# Designing a nanobody against a Streptomyces restriction endonuclease

Our target was a restriction endonuclease from Streptomyces, or possibly one domain of it.

Target sequence: MNQRKEWEKYQDKVAEILSEFGFATEVEEVIEGARGRHEVDVTARIRYAGIDQLWIVECKKWKRPVPKERVLAFASIIDDVGADRGLIFAEGGFQAGAVRASRNSSITLTNLTDFVSNSENELSTIKVSGLVRRIAELENKFHAIWDLNLTERNRVHSRYVGPESFGLKEPIAVGACLSTLKDSLEAASFNRWPVPYRPLDQAEDYSNGLIDVKNWDGLLFVAEKTLETCDRIYDHMVGHGDSDIRWQDLQPPELTDLLAAIRNMRSH

Starting nanobody, numbered sequentially along the chain: QVQLQESGGGLVQAGGSLRLSCAASGSIFIPKVMGWYRQAPGKQREFVAISLTSINVEAGSVKGRFTISRDNAKNTVYLQMNSLEPEDTAVYYCNVRVGLAEYWGQGTQVTVSA

This is the structural model for those sequences.
């Protein structure tokens, strides 16, 4: 593959990472600055807290360390186009003078491997924040069922398929599951593993309920599928869902089978 | 963007075998979840198998006959389908979760003749 195709792939990879964080990216964009026009390897734009931000990126697929002069020149471009941050990616690293020149500046010096590694951790943090917010929303929705007046409670109760006339077993099971999941997401954020998961179908049986989840990939998948299931349970209970669906059919089979597989991996 | 290239479908006699492949390209992240779903005509899409980084899971209806595996160096997921039955006839879809996004393949037809 010729050198231009390798350089285009490198720029595309950088743009891909930034777009995963919600940036609108362009490759080889020409930007008008106050002092001239600049062709930037990658631009990334995002609206954040109601404010538009511009990041500009320089990609150096060089074997040699990037010198101080390149960092200073890039700083001038940032200032000229009014960018909020700049990134320089270099596979050959940076000279000590370049590192010092970036200190206390809006320029981040990195390489593709380090950026990918750090970006994966931040993507997990973004997912956790979204999951915690969805948990809180669901907790509020299910808690509100207990605040219903008599007529509305009788309607919700008549759609409850469990054996107990006053026991809204699904709201209780959901509440226990969500509480455990919230605590486990927090514990995992402090790198405390394994973390417990309380299955929806076993929330009523404390003696055998908990499943140990050992890593982020399992926890995030289980959390997402659990919240989808809780949404379906809520919709079924309040009459928004298909009336033919039994509550035990609301859990997707990939969640059921994954939990069984995780349970079988237990070591005592 | 992420592109999914599915292959390995086709027509096979009952009792035969096929191996499906799905290669994910255009992503710098290792896919966290790769899997297979299928949809027979007139039916809802159903779960077949998923591979997480530490665990593989096959649906109960295909467990023992189908095996999912992955090659992280190639970002490719495989579905080995043995002892195929006419009921396995469906379009098989690759599903990949990378970063914050979920991607679906175009689908590959598997037809199992009696």
């Amino acid at each position: 593959m010729n050198q231009r195709k390798e350089w285009e792939k490198y720029q595309d990879k950088v743009a891909e990472i930034l777009s995963e964080f919600g940036f609108a990216t362009e490759v080889e964009e020409v930007i008008e600055g106050a002092r001239g026009r600049h062709e930037v390897d990658v631009t990334a734009r995002i609206r954040y807290a109601g404010i538009d931000q511009l990041w500009i990126v320089e990609c150096k697929k060089w074997k040699r360390p990037v010198p101080k002069e390149r960092v200073l020149a890039f700083a001038s471009i940032i200032d000229d186009v009014g960018a909020d941050r700049g990134l320089i990616f270099a596979e050959g690293g940076f000279q000590a003078g370049a590192v010092r020149a970036s200190r206390n500046s809006s320029i981040t010096l990195t390489n593709l491997t380090d950026f990918v590694s750090n970006s994966e951790n931040e993507l997990s943090t973004i997912k956790v924040s979204g999951l915690v917010r969805r948990i809180a929303e669901l907790e509020n929705k299910f808690h509100a069922i207990w605040d219903l007046n008599l007529t509305e409670r009788n309607r919700v109760h008549s759609r409850y398929v469990g054996p107990e006339s006053f026991g809204l077993k699904e709201p209780i099971a959901v509440g226990a599951c969500l509480s455990t999941l919230k605590d486990s997401l927090e514990a995992a954020s402090f790198n405390r593993w394994p973390v417990p998961y309380r299955p929806l179908d076993q929330a009523e049986d404390y003696s055998n309920g908990l499943i140990d989840v050992k890593n982020w990939d399992g926890l995030l998948f289980v959390a997402e599928k659990t919240l989808e299931t809780c949404d379906r349970i809520y919709d079924h209970m309040v009459g928004h869902g298909d009336s033919d669906i039994r509550w035990q059919d609301l859990q997707p089979p990939e969640l059921t089978d994954l939990l069984a597989a995780i349970r079988n991996m237990r070591s005592h | 963007q992420v592109q999914l290239q599915e292959s390995g479908g086709g027509l096979v006699q009952a009792g035969g075998s096929l191996r499906l492949s799905c290669a994910a390209s255009g992503s710098i992240f290792i896919p966290k979840v790769m899997g297979w779903y299928r949809q027979a005509p007139g039916k809802q899409r159903e779960f077949v198998a998923i591979s997480l980084t530490s665990i593989n899971v096959e649906a109960g209806s295909v467990k023992g006959r189908f095996t999912i595996s992955r090659d992280n160096a190639k970002n490719t997921v495989y579905l080995q389908m043995n002892s195929l039955e006419p009921e396995d006839t469906a379009v098989y879809y690759c599903n990949v979760r990378v970063g914050l996004a979920e991607y679906w393949g175009q689908g590959t037809q598997v037809t199992v003749s009696a």

Every structure and binding effect you will meet here was computed, and none was measured.

## F29I

Introducing F29I into the binder greatly raised its predicted affinity. In CDR1, Phe29 had rested against the target's Ile17, Val116, Ser119, Glu120 and Leu123. The smaller isoleucine lay against Glu20 and Phe21 instead, while the binder's Ser27 gained a hydrogen bond to Glu20 and its Gln1 one to Ser19. Some contacts elsewhere were lost, but shedding the ring may have let the loop settle more comfortably. This became the best design so far.

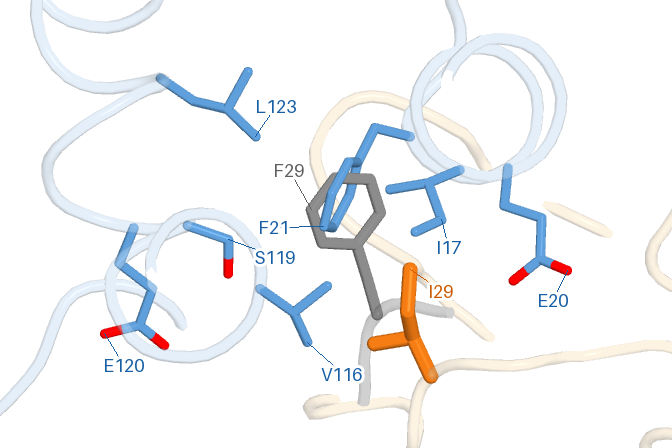
F29I beside target Ile17, Glu20, Phe21 and Leu123, with the old side chain gray, the new one orange and target residues blue. The close-ups each come from a single predicted structure, whose polar contacts are dashed; a bond that most other predictions lack is treated as absent in the text.

## S54T, V57N and R97F

With S54T, V57N and R97F, the predicted grip was far looser than before. The variant could not be placed reliably, so we had only the old contacts to read. In CDR2, Ser54 had grazed the target's Asn215, and Val57 had leaned on Asp257 and Leu258. In CDR3, Arg97 had formed a salt bridge with target Glu224. Losing either that charge or the nonpolar valine could have hurt. We kept none of these mutations.

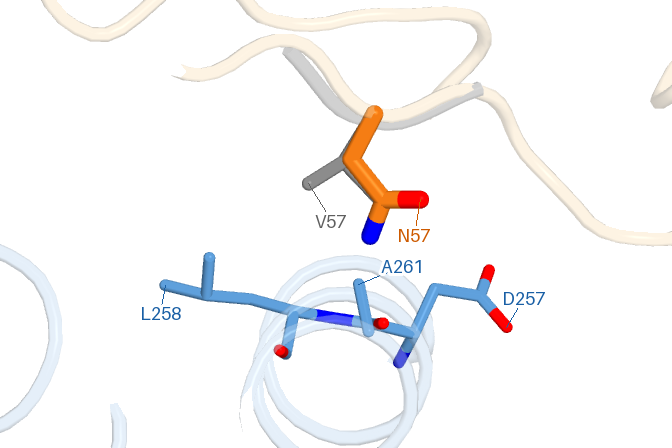
V57N, laid onto the earlier design's pose, near target Asp257, Leu258 and Ala261.

## E58S, R97I and A101I

The binder with E58S, R97I and A101I was expected to bind far less avidly than the best design so far. Position 58 only brushed the target's Asp257 either way. Isoleucine at 97 gave up arginine's contacts with target Phe221 and Glu224 and found no lasting partner. Ile101 touched target Gly22 but lacked alanine's backbone hydrogen bond to Phe21. Either loss was a plausible cause, and the design was dropped.

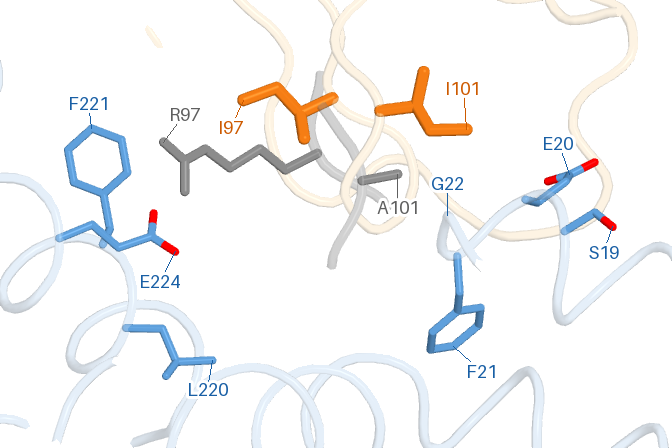
A101I and R97I near target Phe21, Gly22, Phe221 and Glu224.

## I29Y, V33I and L100V

Introducing I29Y, V33I and L100V sharply lowered the predicted affinity and left no dependable model of the complex. Tyrosine put a ring back at position 29, and Val33 had only skimmed the target's Asp217. Valine shortened Leu100, which had reached target Ile46, Tyr48, Ile126 and Lys127. I would suspect positions 29 and 100, though this design could not separate the mutations. It was set aside.

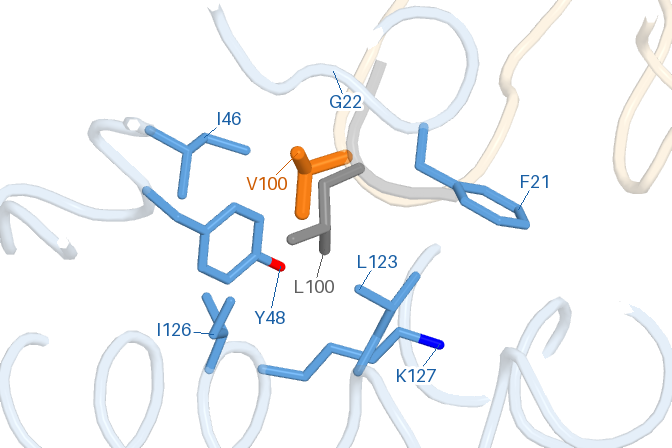
L100V, laid onto the earlier design's pose, near target Ile46, Tyr48, Ile126 and Lys127.

## I55L

The I55L variant's modelled grip was looser than before. In CDR2, Ile55 had nestled against the target's Leu258, Ala261, Ile262 and Met265. Leucine, the same size but branched farther out, missed Ile262, and the binder's Gln1 also lost its hydrogen bond. Shape apparently mattered on this nonpolar patch, so isoleucine stayed.

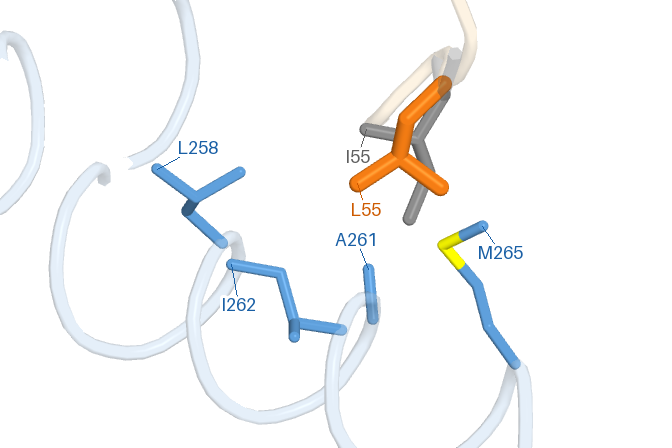
I55L beside target Leu258, Ala261, Ile262 and Met265.

## V33T, G99T and A101P

The binder with V33T, G99T and A101P was predicted to bind far less avidly. Thr33 made only glancing contact, and Thr99 met the target's Leu123. But proline has no backbone NH to donate, and the hydrogen bond from position 101 to target Phe21 disappeared. The binder shifted, its Val2 and Ser27 left target Glu20, and its Arg97 approached the like charge of Lys127. Proline was a reasonable suspect, but we discarded all three.

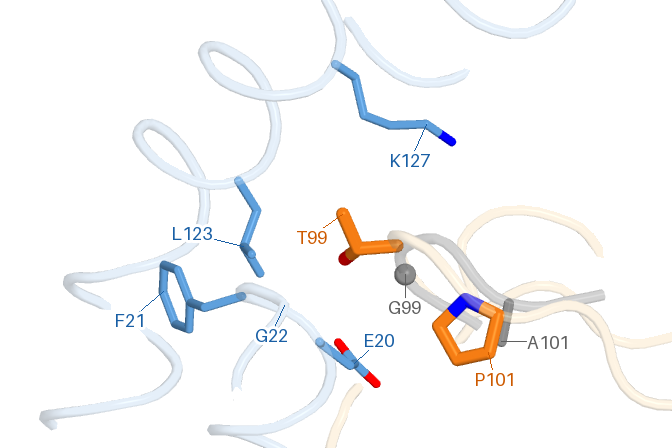
G99T and A101P near target Glu20, Phe21, Leu123 and Lys127.

## L100I

Introducing L100I greatly lowered the computed affinity. Leu100 had joined its backbone to that of the target's Phe21 while reaching Ile46, Tyr48, Ile126 and Lys127. Isoleucine lost all of that and rested on Leu123. Branching right beside the backbone probably suited this site poorly, as it may have with valine. Leucine remained.

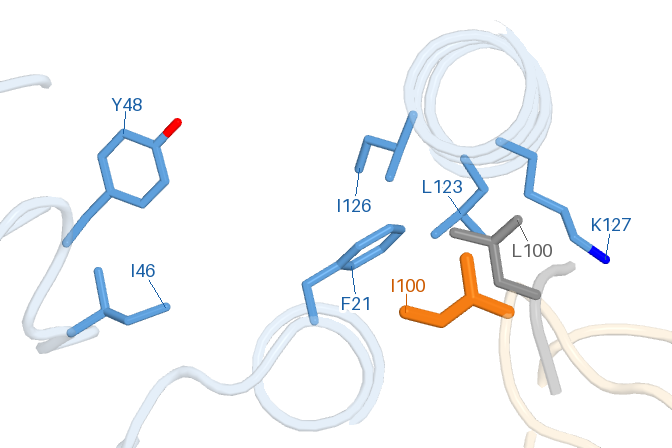
L100I among target Phe21, Ile46, Tyr48, Leu123, Ile126 and Lys127.

## V33L, V98I and L100F

With V33L, V98I and L100F, the predicted grip was about as tight as before. Leu33 reached the target's Phe221, and Ile98 kept valine's contact with Phe21. Phe100 preserved leucine's contacts and added target Phe23 and Leu123. However, the binder's Ile28 and Thr53 lost backbone hydrogen bonds, so gains and losses may have cancelled. The best design so far stood.

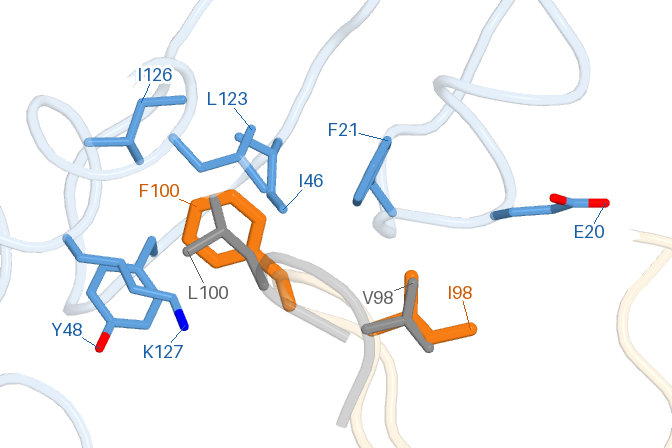
L100F and V98I near target Phe21, Ile46, Tyr48 and Leu123.

## S54G and L100F

The binder with S54G and L100F was expected to bind more avidly than the best design so far. Phe100 again kept the backbone bond to the target's Phe21 and extended to Phe23 and Leu123. Gly54 only brushed target Met265, while the binder's nearby Leu52 moved from Leu258 to Phe221. The ring may have filled its hydrophobic site better, or glycine may have relaxed CDR2. We carried both forward.

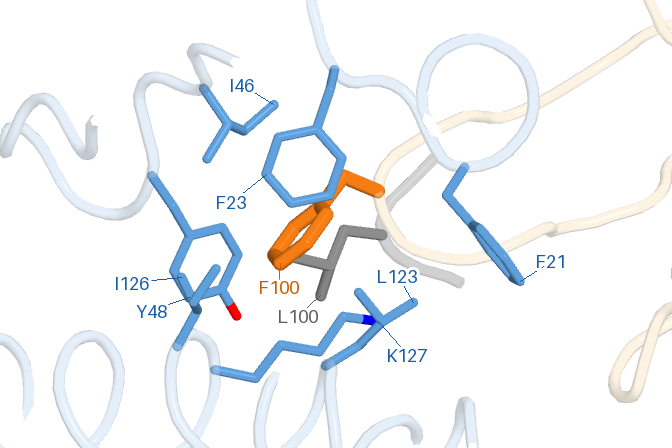
L100F among target Phe21, Phe23, Ile46, Tyr48 and Leu123.

## S27Y

Introducing S27Y sharply lowered the predicted affinity. Ser27 had hydrogen-bonded to the target's Glu20, and the variant gave no trustworthy binding position. Tyrosine also carries a hydroxyl, but on a long, bulky side chain that probably could not reproduce the bond. We did not keep it.

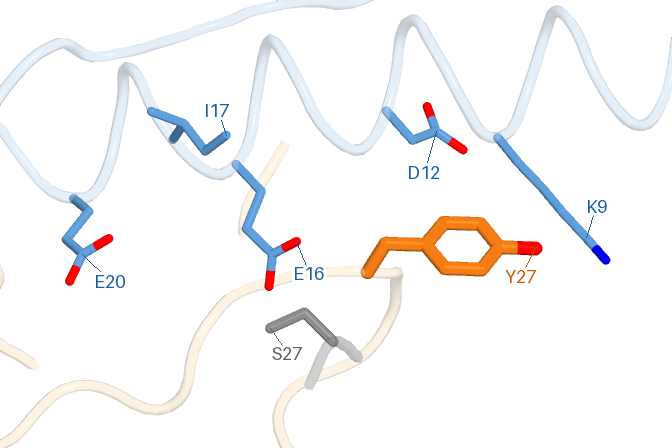
S27Y near target Glu16, Ile17 and Glu20.

## S27T, V33I and G99F

With S27T, V33I and G99F, the modelled grip was tighter than before. Thr27 retained the hydrogen bond to the target's Glu20, and position 33 moved from Phe221 to Asp217. Phe99 kept glycine's backbone bond to target Lys127 and laid a ring against Phe21, Glu120, Leu123 and Ser124. The binder's Lys32 also gained a salt bridge with Glu120. The added ring was an appealing explanation, though it was never tested alone. This became the best design so far.

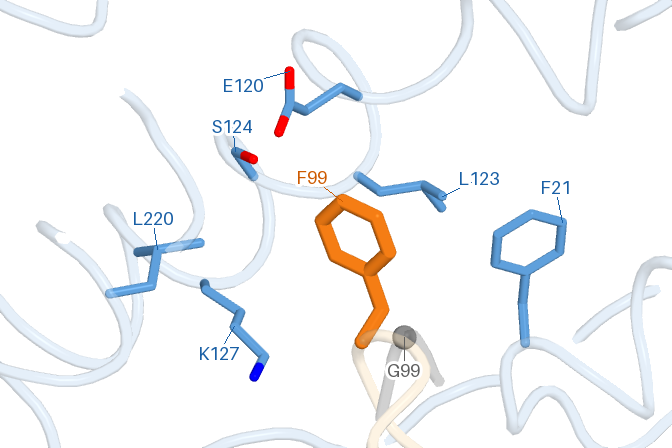
G99F beside target Phe21, Glu120, Leu123, Ser124 and Lys127.

## T27V

The binder with T27V was predicted to bind far less avidly. Valine has nearly threonine's shape, with a methyl replacing the hydroxyl, so this was a clean comparison. The hydrogen bond to the target's Glu20 vanished, as did the backbone bonds from the binder's Gln1 to Glu16 and Glu20. That hydroxyl seemed to anchor this edge of the interface, and threonine stayed.

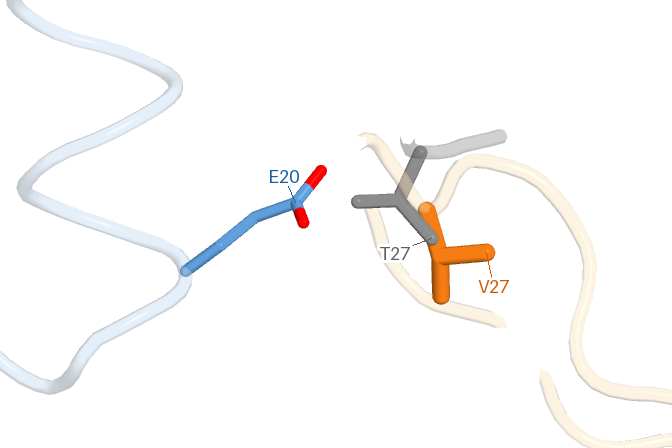
T27V beside target Glu20.

## K32T and F100Q

Introducing K32T and F100Q lowered the predicted affinity. Thr32 still touched the target's Asp217 but could not make lysine's salt bridge to Glu120. Gln100 kept the backbone bond and still met target Ile46 and Tyr48, but let go of Phe23, Leu123, Ile126 and Lys127. The binder's Phe99 took up some of that surface, perhaps softening the loss. Neither mutation was kept.

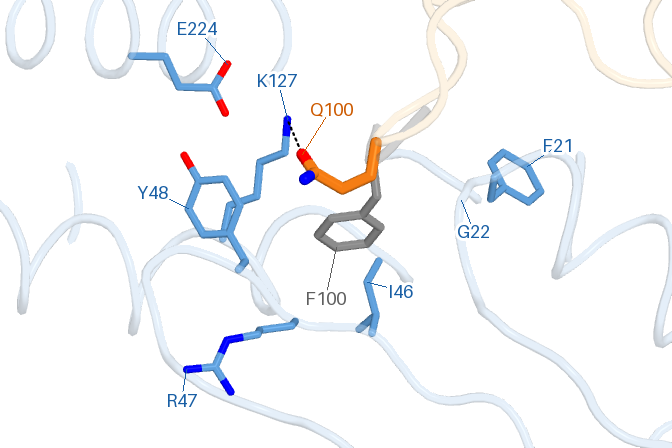
F100Q near target Phe21, Ile46, Tyr48 and Lys127.

## T53Y

The T53Y variant's predicted grip was far looser than before. In CDR2, Thr53 had hydrogen-bonded to the target's Asp217 through its side chain, and to Asn215 and Asp217 through its backbone. Tyrosine lay against those residues and Gly218 but made none of the bonds. Extra surface was apparently a poor trade for well-placed polar contacts, so threonine remained.

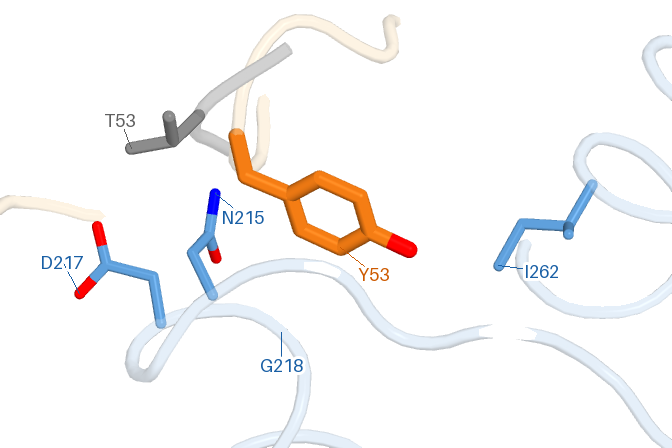
T53Y near target Asn215, Asp217 and Gly218.

## The final design

The best design overall carried S27T, F29I, V33I, S54G, G99F and L100F. It was predicted to bind far more strongly than the start, with a confidently modelled interface.

Final sequence: QVQLQESGGGLVQAGGSLRLSCAASGTIIIPKIMGWYRQAPGKQREFVAISLTGINVEAGSVKGRFTISRDNAKNTVYLQMNSLEPEDTAVYYCNVRVFFAEYWGQGTQVTVSA

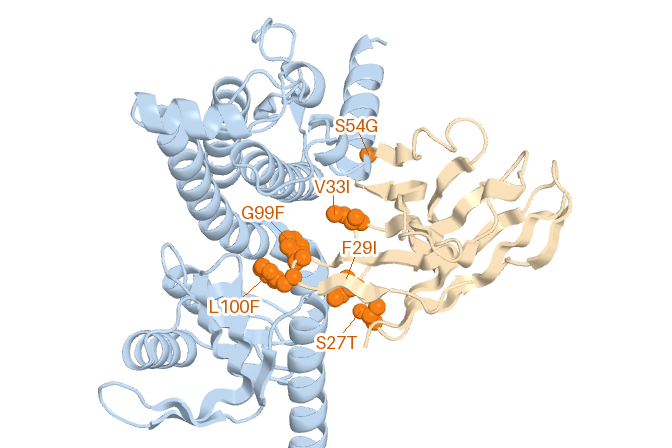
The whole final complex, with the target pale blue, the binder pale orange and side chains differing from the start as orange spheres.

## What this target wants

So what did the predictions favor? First, they favored well-fitted nonpolar side chains in the binder: isoleucine at 29 beside the target's Glu20 and Phe21, and isoleucine at 55 on the patch around Ile262. The best combination also put phenylalanines at 99 and 100, spanning target Phe21, Ile46, Tyr48 and Leu123, with the backbone of 100 bonded to Phe21.

Second, they favored small hydroxyl side chains facing acidic target residues: serine or threonine at 27 for Glu20, and threonine at 53 for Asp217. Lys32, Arg97 and Ala101 looked worth keeping, though each was only changed alongside other positions. The binder's Tyr37 and Phe47 also met the helix around target Glu254, but were never varied.

Finally, the predictions argued against tyrosine at 27 or 53, valine at 27, leucine at 55 and isoleucine at 100, and more tentatively against any ring at 29 or proline at 101. In these models, added bulk was welcome only where it left the anchoring hydrogen bonds intact.